The target was a GIY-YIG nuclease family protein from Hyphomicrobiales: MDWSEFTAVADMKVTGDGNGIHVSITDVVSAQLTETVYVWLDGSGNALRIGTSKPKVSKRLLQYNRYINKALAGLGGGTPLWEANAWLDLVREQTLTAVVHQPPEIATVAGMVRPHLDIERLLIQQLNPRLNRSRR

The starting design was a helical minibinder of 93 residues: SERAEELSQAFLRVMIQGRNALGDIADATSDPRRKREARELRRAASRARSPEQLESVARASLAERSFGGLSDGNRRRLREFLEAVQELLRRLQ

The site comprised the target's N-terminal region around Trp3, strand residues including Ala8, Asp11, Lys13 and Leu41, and loops at Thr26–Asp27 and Gly43–Gly45. The binder met it with helix 1, helix 2 and the following loop. All structures and binding outcomes described here were computed rather than measured. Each variant was built on the best design so far, called the template, and compared with it.

Once L12E and M15L were made in helix 1, the predicted interaction with the target was severely undermined. The binder's Leu12 had rested against target Trp3, Leu41 and Gly45, and its Met15 against target Ala8. The variant could not be placed reliably. A carboxylate in a nonpolar patch was a plausible cause, although the two edits were not separated.

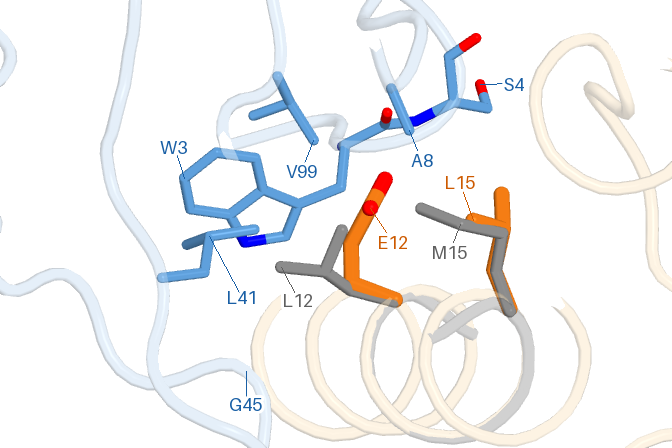
L12E and M15L laid onto the template's pose near target Trp3, Ala8, Leu41 and Gly45, with old side chains gray, new ones orange and target residues blue. In every panel, a dashed line is a polar contact in that particular model; a bond that most other predictions lack is treated as absent in the text.

The S8D variant was predicted to be a far worse binder than the template. Ser8, in helix 1, had hydrogen-bonded to the backbone of target Met1 and Trp3, whereas aspartate gave no dependable model of the complex. A serine hydroxyl can both donate and accept hydrogen bonds, and a charged group that only accepts them probably suited this backbone poorly.

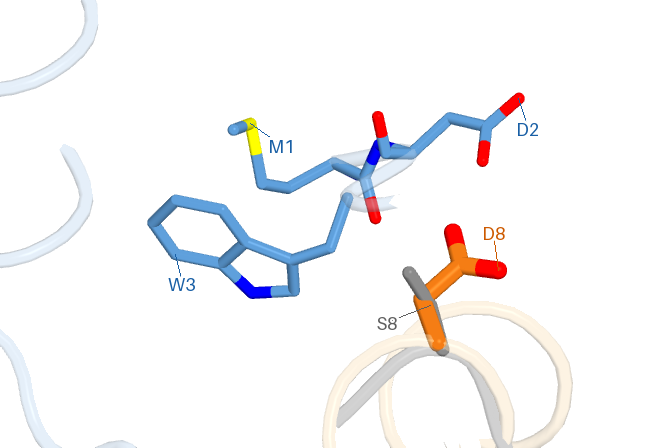
S8D laid onto the template's pose beside target Met1, Asp2 and Trp3.

Against the template, R19F lost heavily on computed binding. From helix 1, Arg19 had lain against target Ala8, formed a salt bridge with Asp11 and hydrogen-bonded to Thr26. A phenyl ring can supply neither polar interaction, which may explain why no convincing binding mode emerged.

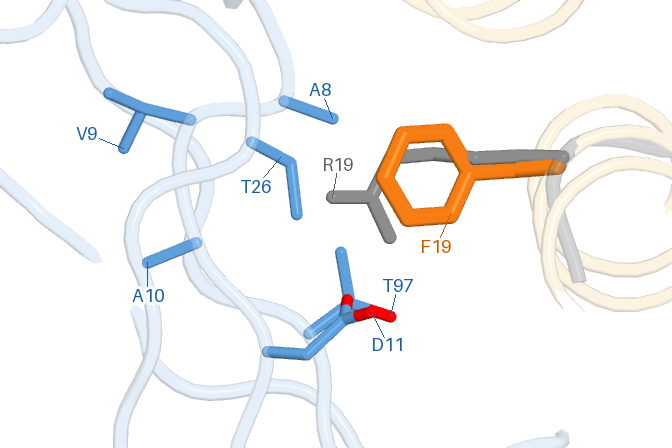
R19F laid onto the template's pose near target Ala8, Asp11 and Thr26.

With R13N in helix 1, the modelled interaction was greatly weakened. The binder's Arg13 had leaned on target Ser44, and the variant's placement was uncertain. Asparagine may have been too short to reach that loop, and it is also less favorable in a helix.

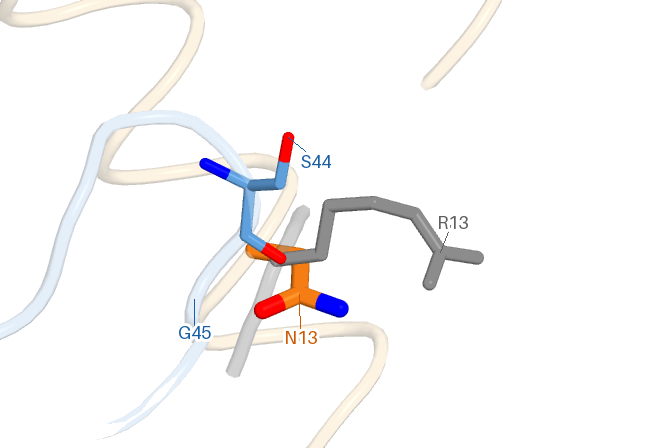
R13N beside target Ser44 and Gly45.

The A4E variant was expected to bind much less well than the template. Neither residue at this helix 1 position touched the target consistently. Elsewhere, binder Phe11 lost its contact with target Ser4, and binder Ser46 its backbone hydrogen bond with target Ala8. The effect appeared indirect, by a route the contacts did not reveal.

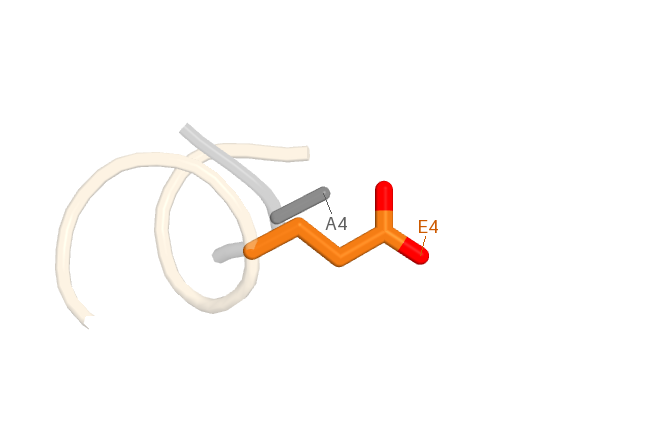
A4E, with no target residue close enough to be drawn.

Compared with the template, D27E fell far behind on predicted binding. Aspartate and glutamate at this helix 1 position both formed a salt bridge with target Lys13, and binder Glu5 even gained a contact with target Met1. The contacts therefore left the loss unexplained.

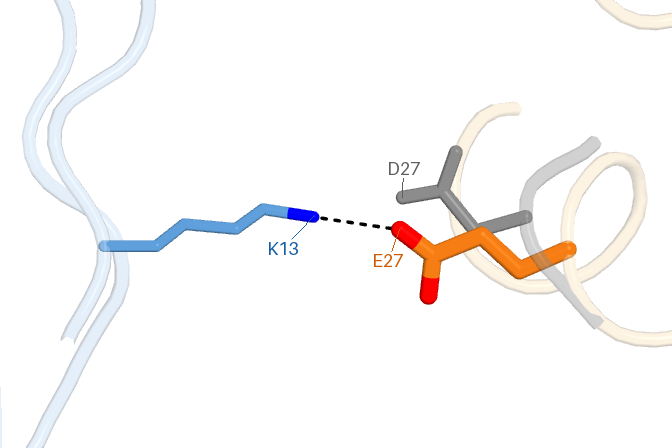
The binder's D27E edit beside target Lys13.

Once N20D was made, the computed interaction was sharply undermined. Asn20, in helix 1, had only grazed target Thr95 and Thr97, yet the variant had no well-defined position on the target. Because the two side chains are nearly the same size, the added charge or the loss of the amide donor was the likelier cause.

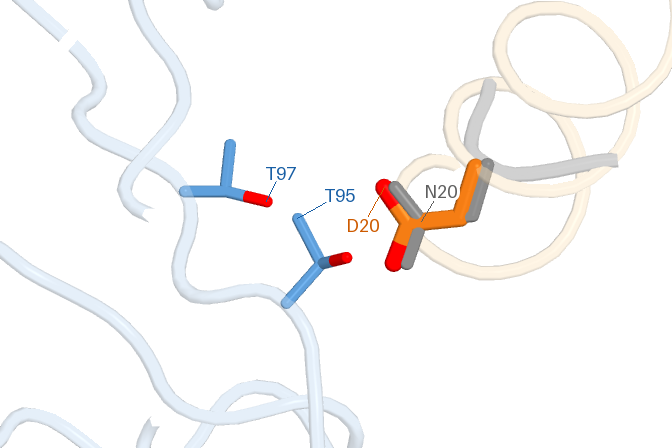
N20D laid onto the template's pose near target Thr95 and Thr97.

The R49Q variant was modelled as a much poorer binder than the template. Arg49, in the loop after helix 2, had hydrogen-bonded to target Thr7 and to the backbone of Ser4 and Phe6. Glutamine yielded no trustworthy complex. It can also donate hydrogen bonds, so its shorter reach or lack of charge may have been responsible.

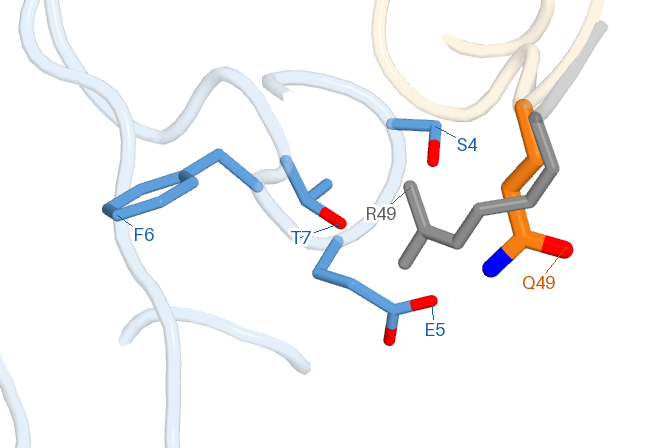
R49Q near target Ser4, Phe6 and Thr7.

Against the template, R49K won on predicted binding. Lysine kept the hydrogen bonds to target Thr7 and the Ser4 backbone, though not the one to Phe6. Together with the glutamine result, this suggested that the binder's loop needed a long, positive side chain, although the contacts did not show why lysine surpassed arginine. This variant became the template.

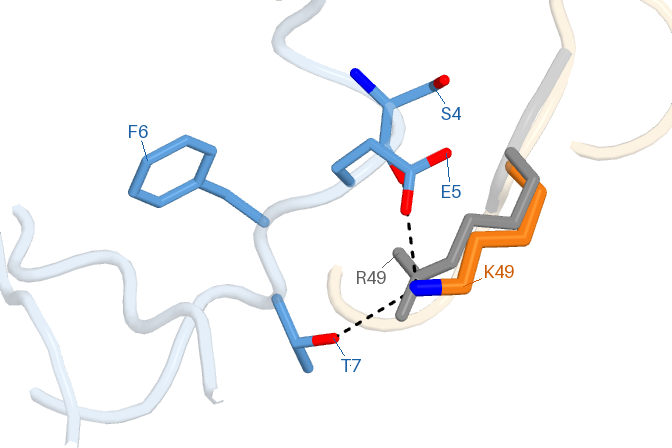
R49K near target Ser4, Phe6 and Thr7.

When E5I and S8K were introduced into helix 1, the expected interaction was greatly weakened. Binder Glu5 had merely brushed target Met1, while binder Ser8 had bonded to the target's N-terminal backbone. No reliable arrangement was found for the variant. Lysine may have been too large for the serine's place, but the isoleucine could also have contributed.

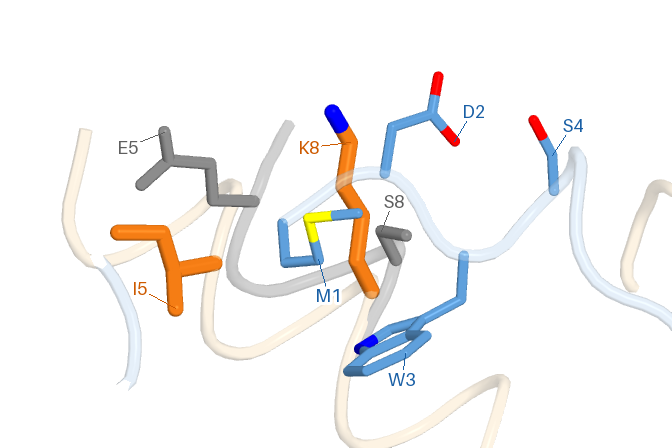
E5I and S8K beside target Met1, Asp2, Trp3 and Ser4.

The variant carrying S8Q and F11Y was predicted to be a worse binder than the template. In helix 1, Gln8 only skimmed target Met1 to Trp3, without serine's hydrogen bonds, and Tyr11 lacked phenylalanine's contact with target Ser4. Binder Gln9, Arg19 and Ser46 lost hydrogen bonds to target Trp3, Thr97 and Ala8, respectively. New contacts, from binder Gln9 to the target's Ser44 backbone and from binder Ile16 to target Thr97, apparently did not compensate.

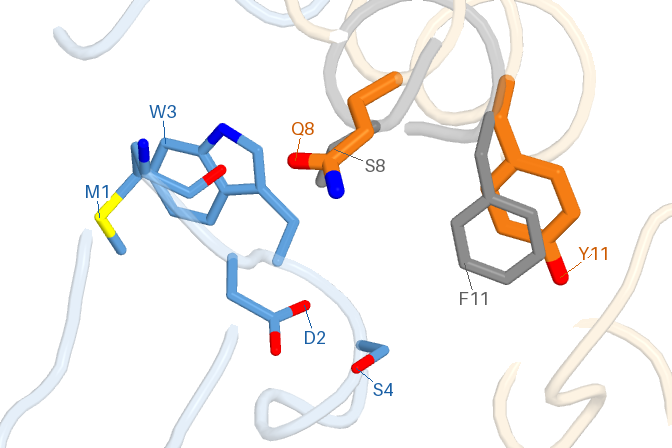
S8Q and F11Y beside target Met1, Asp2, Trp3 and Ser4.

Set against the template, Q9F lost by a wide margin on modelled binding. Gln9, in helix 1, had hydrogen-bonded to target Trp3 and the Gly45 backbone, whereas phenylalanine simply rested on Gly45. A salt bridge between binder Asp24 and target Lys13 also disappeared. Nonpolar bulk seemed a poor substitute for the amide's directed bonds.

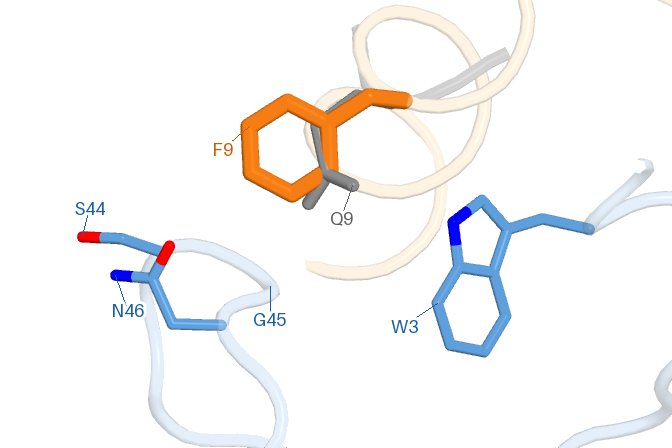
Q9F near target Trp3, Ser44 and Gly45.

Once I16V was made, the predicted interaction was badly undermined. Ile16, in helix 1, had fitted against target Leu41 and Gly43, and with valine the binding mode became uncertain. Valine is only one carbon smaller, so this patch may have required close filling as well as hydrophobicity.

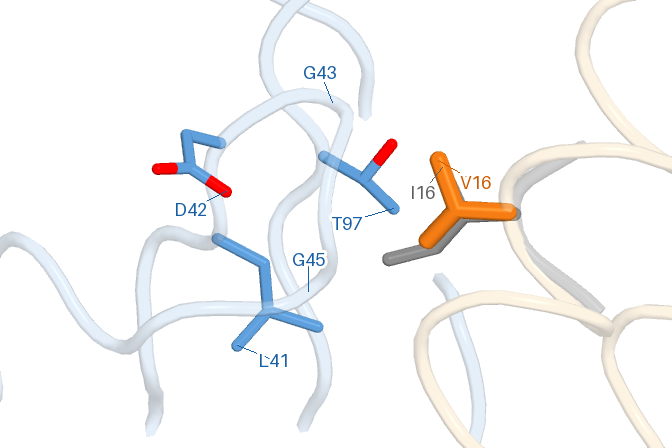
I16V near target Leu41, Gly43 and Thr97.

The variant combining R43T and R91A was computed to be a better binder than the template. In helix 2, Arg43 had lain against target Asp27, whereas threonine only lightly touched Thr26 and Asp27. Position 91, in helix 4, had no lasting target contact before or after. Binder Arg47 gained a contact with target Val29, and binder Lys49 lost its hydrogen bond to target Thr7. These shifts gave no clear explanation, and neither edit could be credited alone. Both were carried forward.

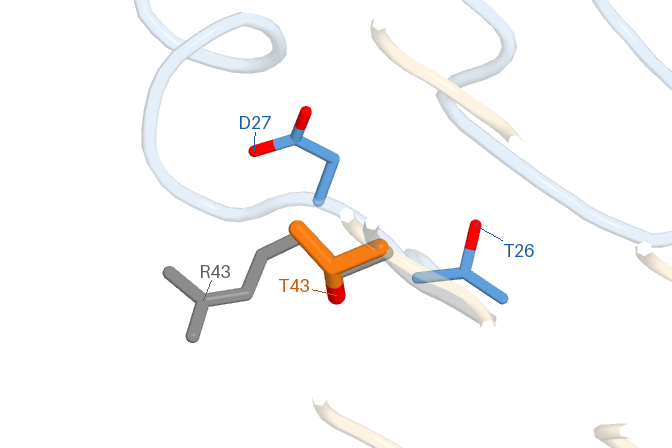
R43T beside target Thr26 and Asp27.

Against this template, E5R with R42L lost heavily on expected binding. Glu5 of helix 1 had scarcely reached target Met1, while Arg42 of helix 2 had rested against target Thr26. The variant could not be positioned with confidence. Removing a positive charge near target Asp11 may have been costly, though the edits were not tested singly.

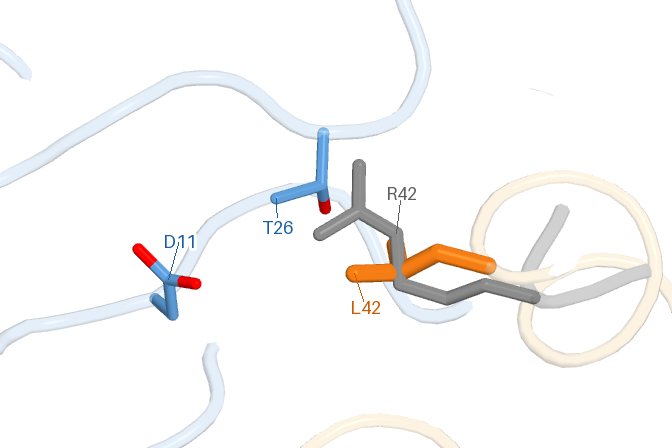
R42L near target Asp11 and Thr26.

With R13F and R19F together in helix 1, the modelled interaction was severely weakened. Binder Arg13 had contacted target Ser44, and binder Arg19 had engaged target Ala8, Asp11, Thr26 and Thr97. No credible complex emerged, as with R19F alone, so little could be inferred about phenylalanine at position 13.

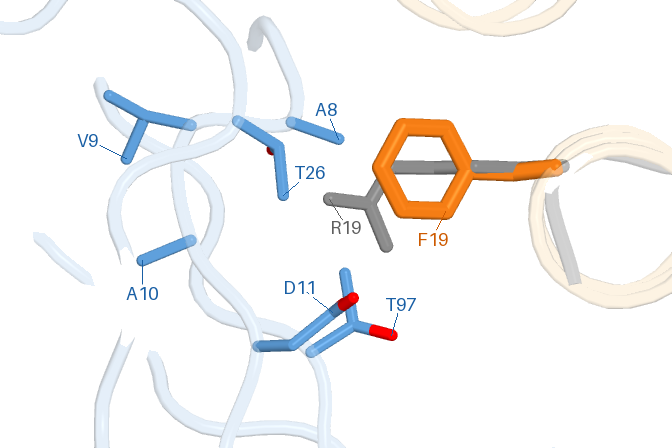
R19F laid onto the template's pose near target Ala8, Asp11, Thr26 and Thr97.

The K49E variant was predicted to bind far more weakly than the template. The binder's loop lysine was by then only in glancing contact with target Ser4 and Thr7, yet reversing its charge left the complex poorly defined. This again suggested a preference for positive charge, perhaps because the nearby target segment offered backbone carbonyls and acidic residues.

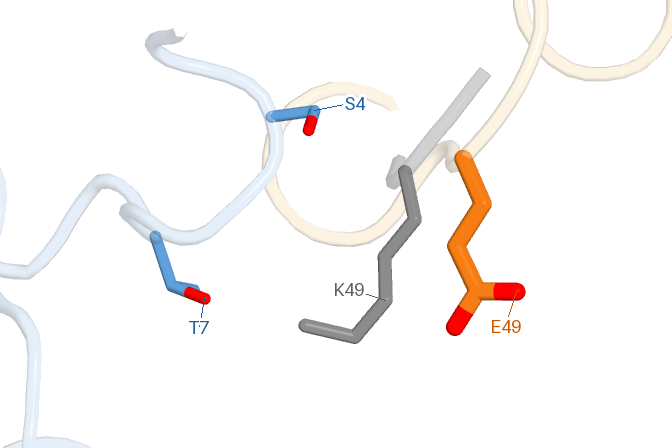
K49E beside target Ser4 and Thr7.

Relative to the template, S46G came out ahead on computed binding. Glycine at this helix 2 position gave up serine's packing against target Ala8 but kept the hydrogen bond between their backbones. Binder Thr43 gained a hydrogen bond to the target's Thr26 backbone and settled against target Asp27, while binder Arg47 left target Val29. Removing the side chain may have let the helix sit closer. The edit joined the template.

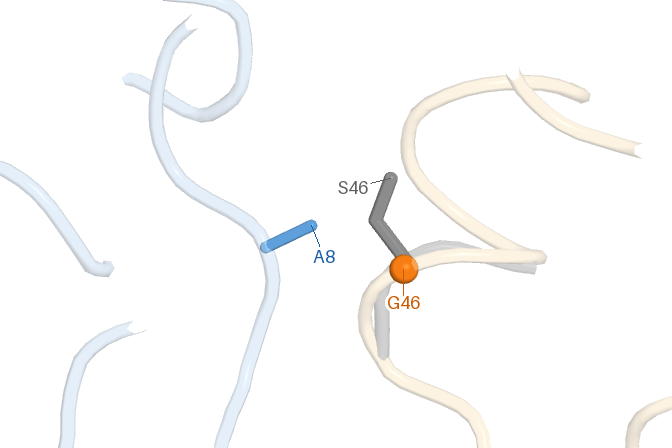
S46G beside target Ala8.

Once R19H and T43R were made, the predicted interaction was greatly undermined. Arg19 of helix 1 had engaged target Ala8, Asp11 and Thr26, and Thr43 of helix 2 had met target Thr26 and Asp27. The variant found no dependable placement. Histidine, shorter and mostly neutral, was the likelier cause, since earlier templates had accommodated Arg43, but its effect was not isolated.

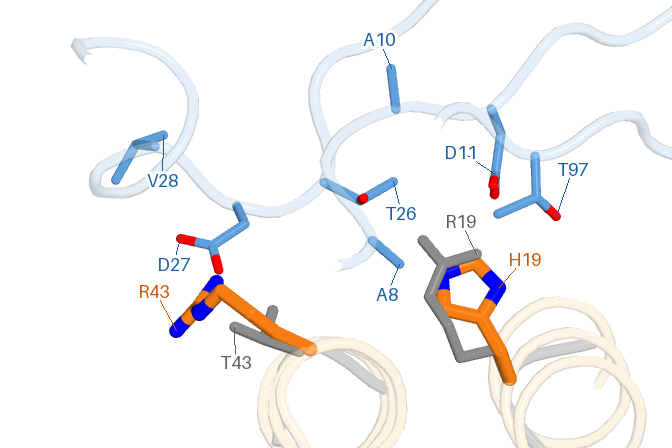
R19H and T43R laid onto the template's pose near target Ala8, Asp11, Thr26 and Asp27.

The best design overall carried R43T, S46G, R49K and R91A: SERAEELSQAFLRVMIQGRNALGDIADATSDPRRKREARELRTAAGRAKSPEQLESVARASLAERSFGGLSDGNRRRLREFLEAVQELLRALQ

It was predicted to bind far better than the starting design, with a confidently modelled interface. Helix 1 retained its original contacts, binder Arg42 formed a salt bridge with target Asp11, and binder Lys49 again hydrogen-bonded to target Thr7.

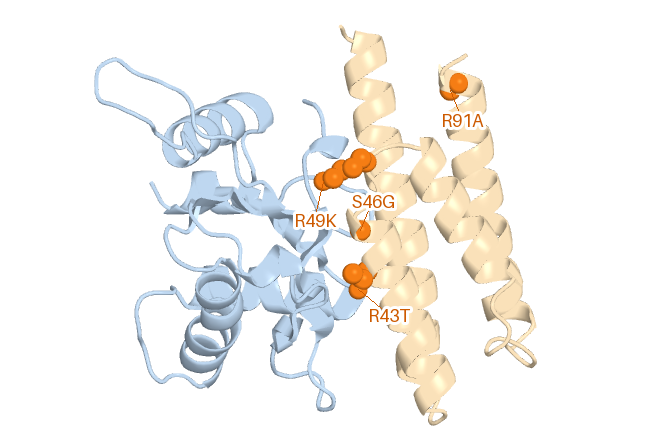
The final complex, with the target pale blue, the binder pale orange and side chains that differ from the start as orange spheres.

For this target, the predictions favored a closely fitted face on binder helix 1: a small hydroxyl at position 8 for the target's N-terminal backbone, an amide at 9 for its Trp3 and Gly45, and leucine at 12 and isoleucine at 16 for the patch around its Leu41. They also favored arginine at 13 and 19, facing target Ser44 and Asp11, and aspartate at 27, facing target Lys13. On helix 2 and its loop, the preferred design had arginines at 42 and 47 for target Asp11 and Asp27, threonine at 43, glycine at 46 against target Ala8, and lysine at 49. The predictions argued against new acidic residues at binder positions 4, 8, 20 and 49, phenylalanine in place of the hydrogen-bonding side chains at 9 and 19, and even a one-carbon shortening at 16 or lengthening at 27.